Researcher: The target is a nonstructural protein from unclassified Microviridae, possibly just one domain of it: MQTKAVSVFDKKTGLYSDPFFVRHLGDALRQWDIVRKNPDTKYGKNPEDFDLFTVGVFDDESGELIKEKPQHIASGV

The starting antibody Fv, numbered sequentially along each chain, is: VH: QVQLQHSGGGLEQPGGSLRISCAASGFTFSSYDMSWVRQAPGKGLQWVSTIEGGGGKTHYADSVRGRFTVSRDTSKNMVYLQMNSLRVEDTALYYCVKIEFRNHFWGQGTLVTVSS VL: DIQMTQSPATLSVSPGETVTLSCRASQSVYEALAWYRHKAGQAPMILVSGASTRASGAPARFSGSGYGTEFTLTITSLQSEDFAVYYCLQIFDYQYTFGQGTKVEVK

The two are predicted to dock like this:
């Protein structure tokens, strides 16, 4: 099984977060909508500072983490 | 540089079987989902099936589930669609498609005709 | 399955006009929405991905907007190659669904 590696890019620091893994990008979009709209999270406090990217794939049969060029999938605002 | 080259297609009778193929190049084939989309004469686009990258989990539209099987051969960079129990309504131009969130790449399609 | 409904079904317009096409999802697909132009005899061409990001190679006259269940594609200054059928596609889940299409034809 493969999962998609998704990371939050912080435009103020220029850094990507540790990735989290989803079966389908729709799951990442749903979770992102929750956190970017929650003012108690750092993402929800300043959502304009953050973008959501795919960064790779993880294969649970081989144990390989396959990197990919970051691809933007959602904005904070 | 992504290239999707179709092969197969042709005429079959109802109840028959046919396999169509798509050769992929220009990307890390094993890591990406591959899809089949069809267009029947005079109709719109219809998604048919997807095979996920890696483990090869498969997904099917209800209209083809149990009759069509999508598969891949990563050593040859090939995607296949095995079509069994063909029906006249399966007549269509079949496209091999690489669907990413930002980029979608289409082959030129292959025609499958099902008629008595 | 998530149903995608496009309107209008057919649009008759002159070259140079600006048009807006609509796509409605039966449930939220967030930003997971793409727009295609499909001209007869050619493979479909992606115009917009992620609801509002113009695809690489798509002409600048195409723009998308929307989120959740309501989406639009705007074409400014229609060119001759824009008389075609347009589809929206949701990729929120693996049961991908196209809208039924909007035909844009010359008046």
């Amino acid at each position: 099984m493969q999962t998609k590696a998704v990371s939050v890019f912080d435009k103020k620091t220029g850094l990507y977060s540790d990735p989290f893994f989803v079966r389908h990008l729709g799951d990442a979009l749903r979770q992102w909508d929750i956190v970017r709209k929650n003012p108690d999270t750092k993402y929800g406090k300043n959502p304009e500072d953050f973008d959501l990217f795919t960064v790779g794939v993880f294969d649970d049969e081989s144990g390989e983490l396959i990197k990919e060029k970051p691809q933007h999938i959602a904005s904070g605002v | 540089q992504v290239q999707l080259q179709h092969s197969g297609g042709g005429l079959e009778q109802p109840g028959g079987s046919l396999r169509i193929s798509c050769a992929a190049s220009g990307f890390t084939f094993s890591s990406y989902d591959m899809s089949w989309v069809r267009q029947a004469p005079g109709k719109g686009l219809q998604w048919v099936s997807t095979i996920e990258g890696g483990g090869g989990k498969t997904h099917y539209a209800d209209s083809v589930r149990g009759r069509f099987t999508v598969s891949r051969d990563t050593s040859k960079n090939m995607v296949y669609l095995q079509m069994n129990s063909l029906r006249v309504e399966d007549t269509a131009l079949y496209y091999c498609v690489k669907i990413e969130f930002r980029n979608h790449f289409w082959g030129q399609g292959t025609l499958v005709t099902v008629s008595s | 399955d998530i149903q995608m409904t496009q309107s209008p079904a057919t649009l008759s317009v002159s070259p140079g006009e600006t048009v807006t096409l609509s796509c409605r999802a039966s449930q939220s697909v967030y930003e997971a929405l793409a727009w295609y132009r499909h001209k007869a005899g050619q493979a479909p061409m992606i115009l917009v991905s992620g609801a509002s990001t113009r695809a690489s190679g798509a002409p600048a006259r195409f723009s998308g907007s929307g989120y959740g269940t309501e989406f639009t594609l705007t074409i400014t200054s229609l060119q001759s190659e824009d008389f075609a059928v347009y589809y929206c596609l949701q990729i929120f889940d693996y049961q991908y669904t196209f809208g039924q299409g909007t035909k844009v034809e010359v008046k």

Modeller: All structures and binding effects here are computed predictions, and none comes from an experiment.

Researcher: What does heavy-chain R102->N do?

Modeller: Predicted binding is stronger, and this mutant becomes the reference. In CDR-H3, the arginine lies against target Q71, whereas the asparagine hydrogen-bonds to the backbone of target H72. A short amide probably suits the exposed backbone of that strand better than a long, flexible cation.

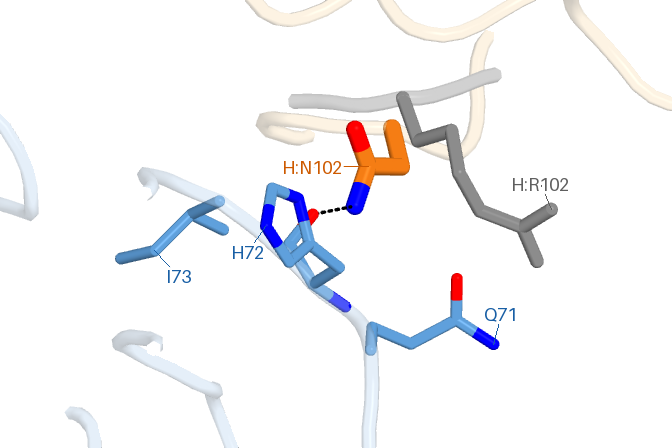
Heavy-chain R102->N near target Q71, H72 and I73, with the old side chain gray, the new one orange and target residues blue. Each close-up shows one of several predicted models, with close polar atoms joined by dashes; the discussion ignores those that don't recur across predictions.

Researcher: What about heavy-chain E52->W/light-chain Y96->L?

Modeller: The predicted effect is neutral, so the reference stays. In CDR-H2, tryptophan trades a salt bridge with target R23 for packing on R23 and M1. In CDR-L3, leucine loses the tyrosine's faint contact with target H24. Meanwhile heavy-chain D33 pairs with R23, heavy-chain K57 no longer sits near that like charge, and light-chain D93 gains a backbone hydrogen bond with H24. The gains and losses may simply cancel.

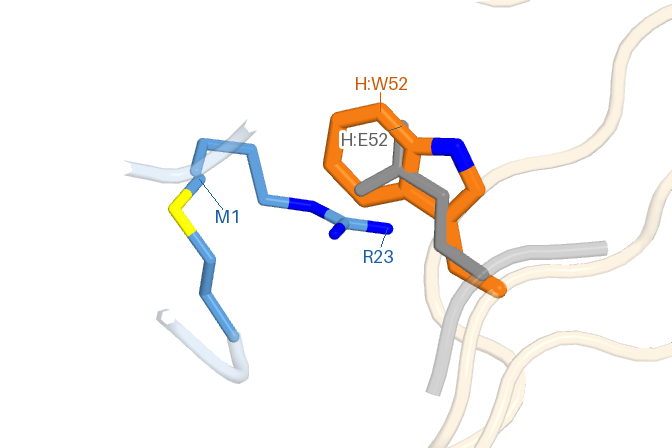
Heavy-chain E52->W with target M1 and R23.

Researcher: And heavy-chain K57->E/light-chain E31->N?

Modeller: That is a predicted gain, and both edits enter the reference. The CDR-H2 lysine puts a positive charge beside target R23, and glutamate turns that likely repulsion into a salt bridge. In CDR-L1, the asparagine gives up the glutamate's salt bridge with target R36 and packing on L29, but hydrogen-bonds to the backbone of target I73. Heavy-chain Y32 also stops packing on target E68. Either edit could account for the gain.

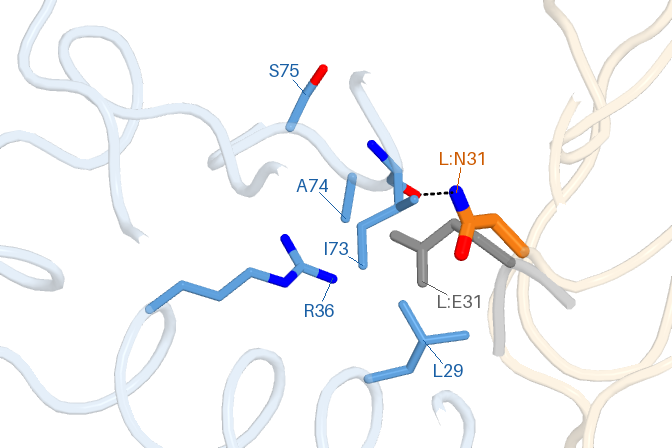
Light-chain E31->N with target L29, R36, I73, A74 and S75.

Researcher: How does light-chain A32->N fare?

Modeller: Predicted binding is much weaker, and the mutant is dropped. This CDR-L1 alanine just grazes L29 on the target's helix. The mutant has no reliable docked arrangement, so I can only infer that a larger, polar group fits poorly beside that leucine.

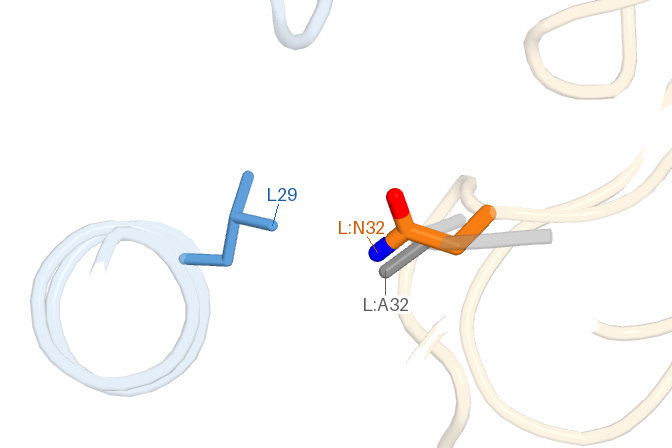
Light-chain A32->N with target L29.

Researcher: What happens with heavy-chain G55->F?

Modeller: It is computed to be strongly unfavorable, so glycine stays. This CDR-H2 residue lightly brushes target M1 and E61, and with phenylalanine the antibody's placement becomes uncertain. The ring may lack room, or the loop may need a backbone shape that glycine adopts easily.

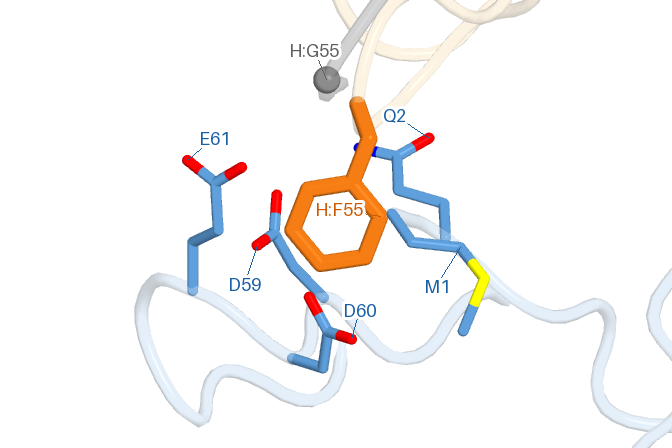
Heavy-chain G55->F laid onto the reference pose, with target M1, Q2, D59, D60 and E61.

Researcher: And heavy-chain Y32->H?

Modeller: The edit is predicted to be helpful and joins the reference. Both rings make only marginal contact with target E68. The difference is next door in CDR-H1, where heavy-chain S31 now packs on target V57 and I66. The smaller ring may let the loop settle against those hydrophobic strand residues.

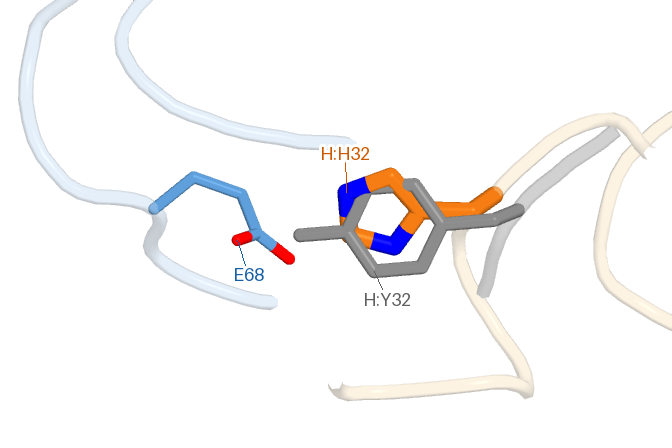
Heavy-chain Y32->H with target E68.

Researcher: What does heavy-chain G54->D give?

Modeller: It is predicted to be harmless but no help, and is not carried forward. A glancing contact between CDR-H2 and target Q2 becomes a backbone hydrogen bond. The cost of losing glycine's flexibility or partly burying a charge might offset that bond.

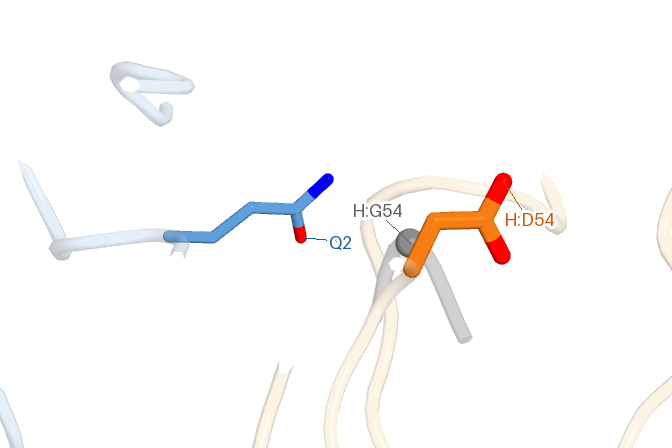
Heavy-chain G54->D with target Q2.

Researcher: How about heavy-chain F101->I?

Modeller: The predicted effect is negative, and the reference keeps phenylalanine. From CDR-H3, the ring packs on target L25, L29 and I73, a hydrophobic patch shared by the helix and a strand. Isoleucine keeps L25 and I73 but misses L29, which suggests that shape and reach matter as well as hydrophobicity.

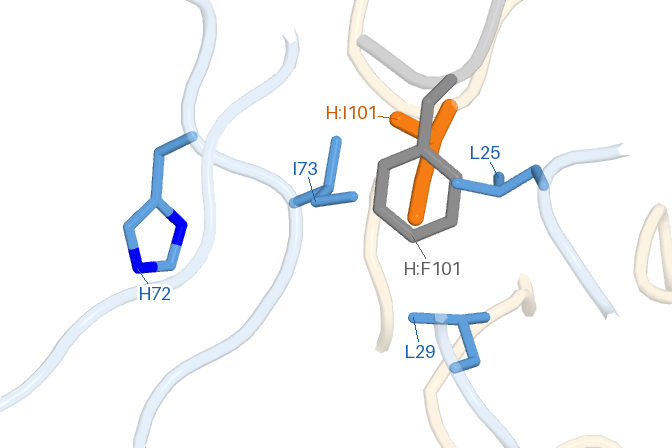
Heavy-chain F101->I with target L25, L29, H72 and I73.

Researcher: And heavy-chain H32->L/G53->A?

Modeller: Predicted binding is weaker, so neither edit is kept. Leucine loses the histidine's light touch on target E68, while alanine in CDR-H2 skims target Q2 just as glycine does. Heavy-chain S31 comes away from target V57 and I66. That lost packing is a plausible cause, though either edit could be behind it.

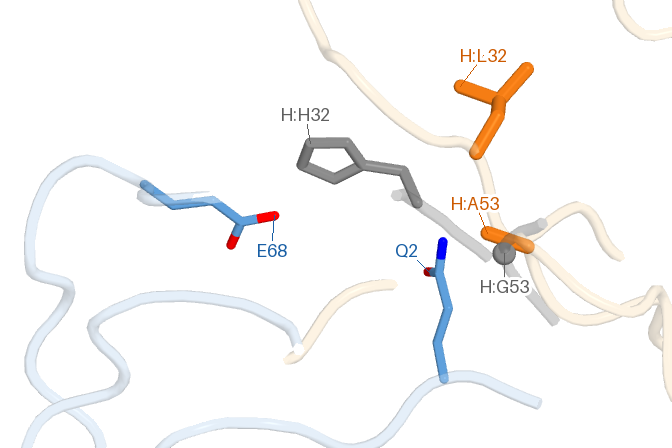
Heavy-chain H32->L/G53->A with target Q2 and E68.

Researcher: What does light-chain A32->N do on the current reference?

Modeller: It again gives a large predicted loss and is set aside. The alanine still sits at the edge of target L29, and the mutant again has no dependable pose. Histidine at heavy-chain position 32 does not make this edit tolerable.

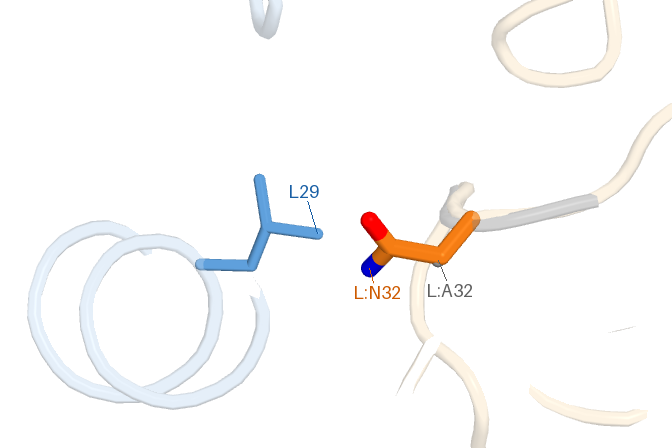
Light-chain A32->N laid onto the reference pose, with target L29.

Researcher: What about heavy-chain H32->N/N103->T?

Modeller: The pair is predicted to be very harmful, and the reference stands. Before the edits, H32 is in faint contact with target E68, and N103 in CDR-H3 hydrogen-bonds to target Q71. The shorter, branched threonine may not reproduce that bond, and removing the histidine may unsettle CDR-H1. The mutant's pose is too uncertain to check either idea.

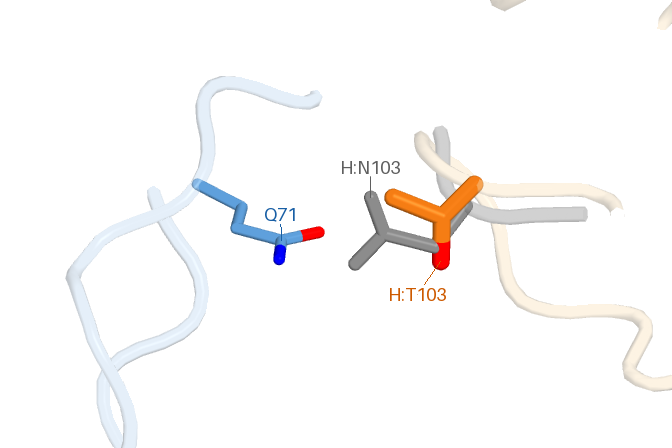
Heavy-chain N103->T laid onto the reference pose, with target Q71.

Researcher: And heavy-chain H32->Y/F101->Y?

Modeller: Predicted binding is far weaker, so both are dropped. The restored Y32 packs on target E68 and hydrogen-bonds to it, but heavy-chain S31 loses target V57 and I66. Y101 keeps target L25 and I73 yet loses L29, as isoleucine does, perhaps because its hydroxyl shifts the ring in a nonpolar site. Both edits may contribute, and the new hydrogen bond does not make up the difference.

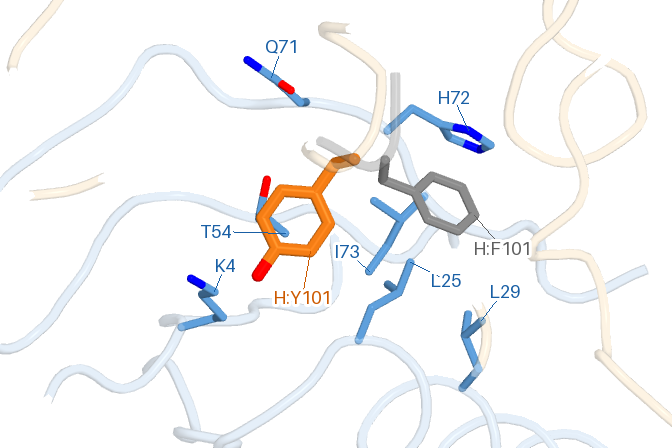
Heavy-chain F101->Y with target K4, L25, L29, T54, Q71, H72 and I73.

Researcher: How does light-chain D93->T come out?

Modeller: The predicted effect is strongly negative, and aspartate stays. Either side chain in CDR-L3 only brushes target H24. Elsewhere, heavy-chain S31 loses its packing on target V57, but these contacts do not explain so large a drop.

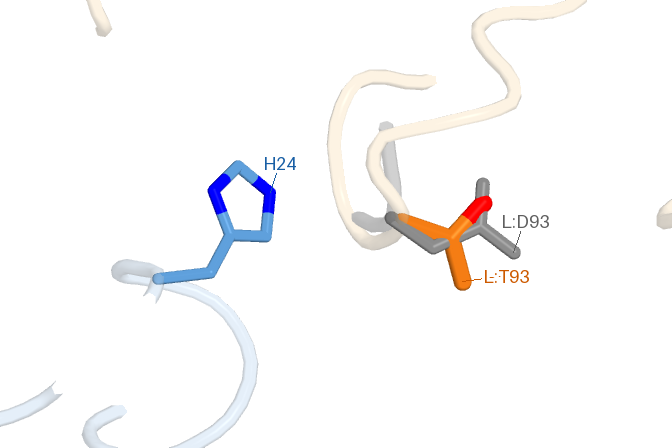
Light-chain D93->T with target H24.

Researcher: What happens with light-chain Y30->Q?

Modeller: That is a large predicted loss, leaving the reference as it is. The CDR-L1 tyrosine lies across L29, R30 and D33 on the target's helix. With glutamine, no trustworthy pose emerges. A narrow, flexible amide probably cannot replace the ring's broad packing surface.

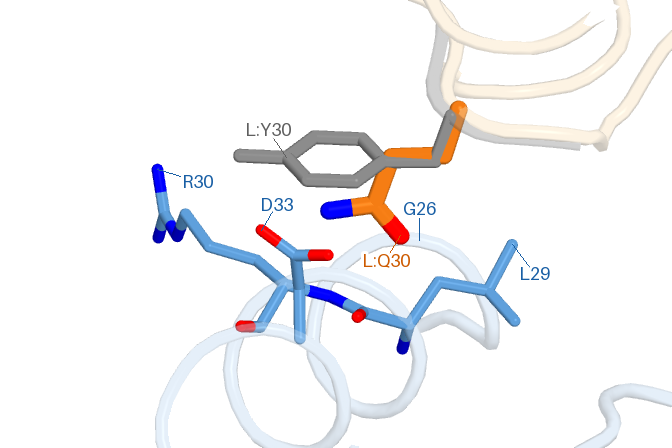
Light-chain Y30->Q laid onto the reference pose, with target G26, L29, R30 and D33.

Researcher: And light-chain N31->S/D93->E?

Modeller: The combination is computed to be unfavorable and is not kept. Serine preserves the hydrogen bond to the backbone of target I73, and glutamate remains on the fringe of target H24. Light-chain Y96 even gains packing and a hydrogen bond with H24, although heavy-chain S31 loses target V57. The contacts give no clear explanation or way to divide the blame.

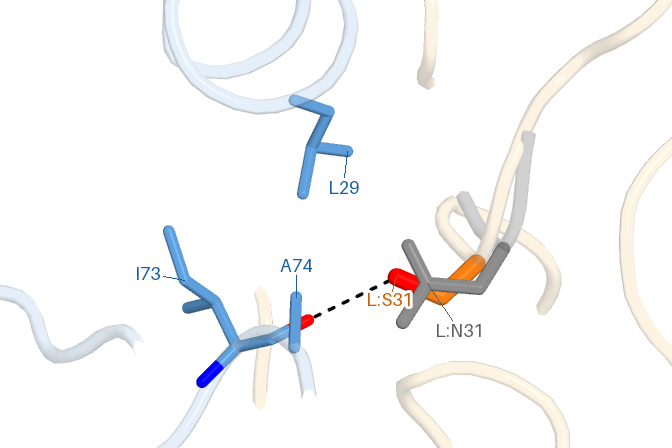
Light-chain N31->S with target L29, I73 and A74.

Researcher: What about heavy-chain G53->L/light-chain N31->L?

Modeller: The predicted effect is severely negative, so neither goes forward. The glycine lies close to target Q2, where leucine may crowd the strand. On the light chain, a leucine side chain cannot make the asparagine's hydrogen bond to the backbone of target I73. Both reasons are inferences, as the mutant cannot be placed with confidence.

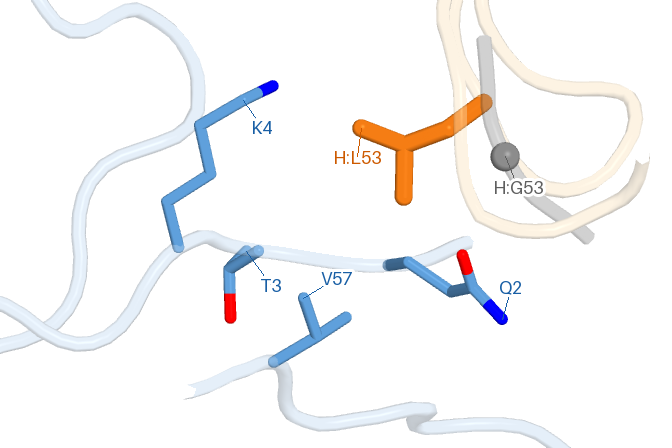
Heavy-chain G53->L with target Q2, T3, K4 and V57.

Researcher: And heavy-chain D33->E/light-chain S52->T?

Modeller: Predicted binding is stronger, and the mutant becomes the reference. In CDR-H1, the aspartate forms a salt bridge with target K4, while the glutamate has no lasting target contact. Neither serine nor threonine in CDR-L2 has one either. The contacts do not explain the gain, though the K4 bridge appears dispensable here.

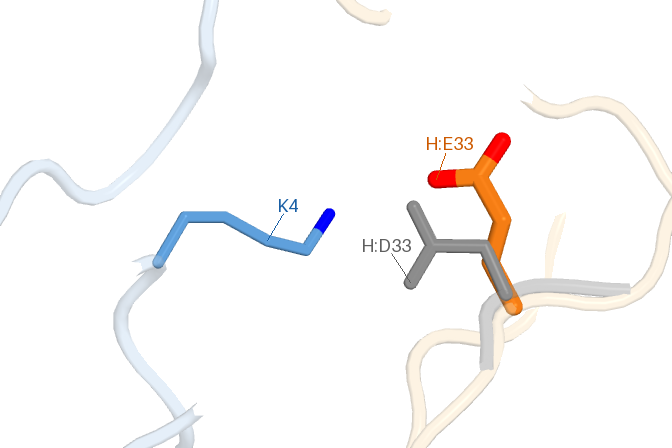
Heavy-chain D33->E with target K4.

Researcher: Which design is best overall?

Modeller: That last mutant, with heavy-chain Y32->H/D33->E/K57->E/R102->N and light-chain E31->N/S52->T. Its predicted binding is much stronger than the starting design's, and its interface is modelled confidently.

Its sequence is: VH: QVQLQHSGGGLEQPGGSLRISCAASGFTFSSHEMSWVRQAPGKGLQWVSTIEGGGGETHYADSVRGRFTVSRDTSKNMVYLQMNSLRVEDTALYYCVKIEFNNHFWGQGTLVTVSS VL: DIQMTQSPATLSVSPGETVTLSCRASQSVYNALAWYRHKAGQAPMILVSGATTRASGAPARFSGSGYGTEFTLTITSLQSEDFAVYYCLQIFDYQYTFGQGTKVEVK

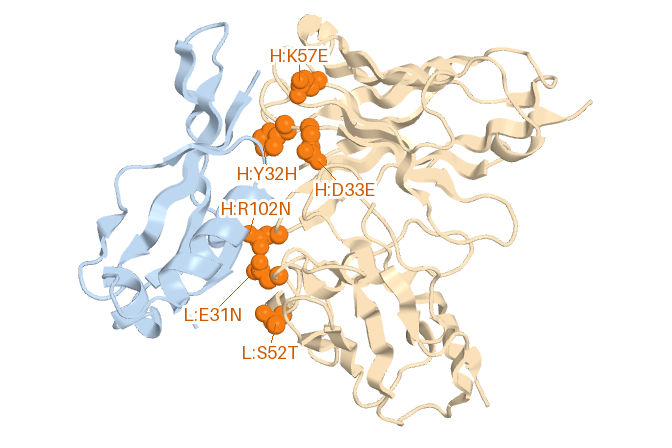
The whole final complex, with the target pale blue, the antibody pale orange and side chains that differ from the start as orange spheres.

Researcher: So what does this target want from a binder?

Modeller: The predictions favor aromatic rings on its helix: heavy-chain F101 spanning target L25, L29 and the neighboring strand's I73, and light-chain Y30 covering L29, R30 and D33. Light-chain Y67, in the framework, hydrogen-bonds to target D33 and R36, while light-chain F92 and Y94 meet target G26 and H24, though these three are never varied.

The backbone of target H72 and I73 suits short polar partners, here heavy-chain N102 and light-chain N31. Target R23 suits acidic neighbors, here heavy-chain E52 and E57. Histidine is favored at heavy-chain position 32, where it goes with heavy-chain S31 packing on target V57 and I66, and heavy-chain S30 adds a backbone hydrogen bond with target Q2.

The predictions argue against bulk at heavy-chain G55, asparagine at light-chain A32, threonine at light-chain D93 and replacements for heavy-chain F101 that lose target L29. Less certainly, since they come from paired edits, they also disfavor enlarging heavy-chain G53, replacing heavy-chain N103 and placing a positive charge beside target R23.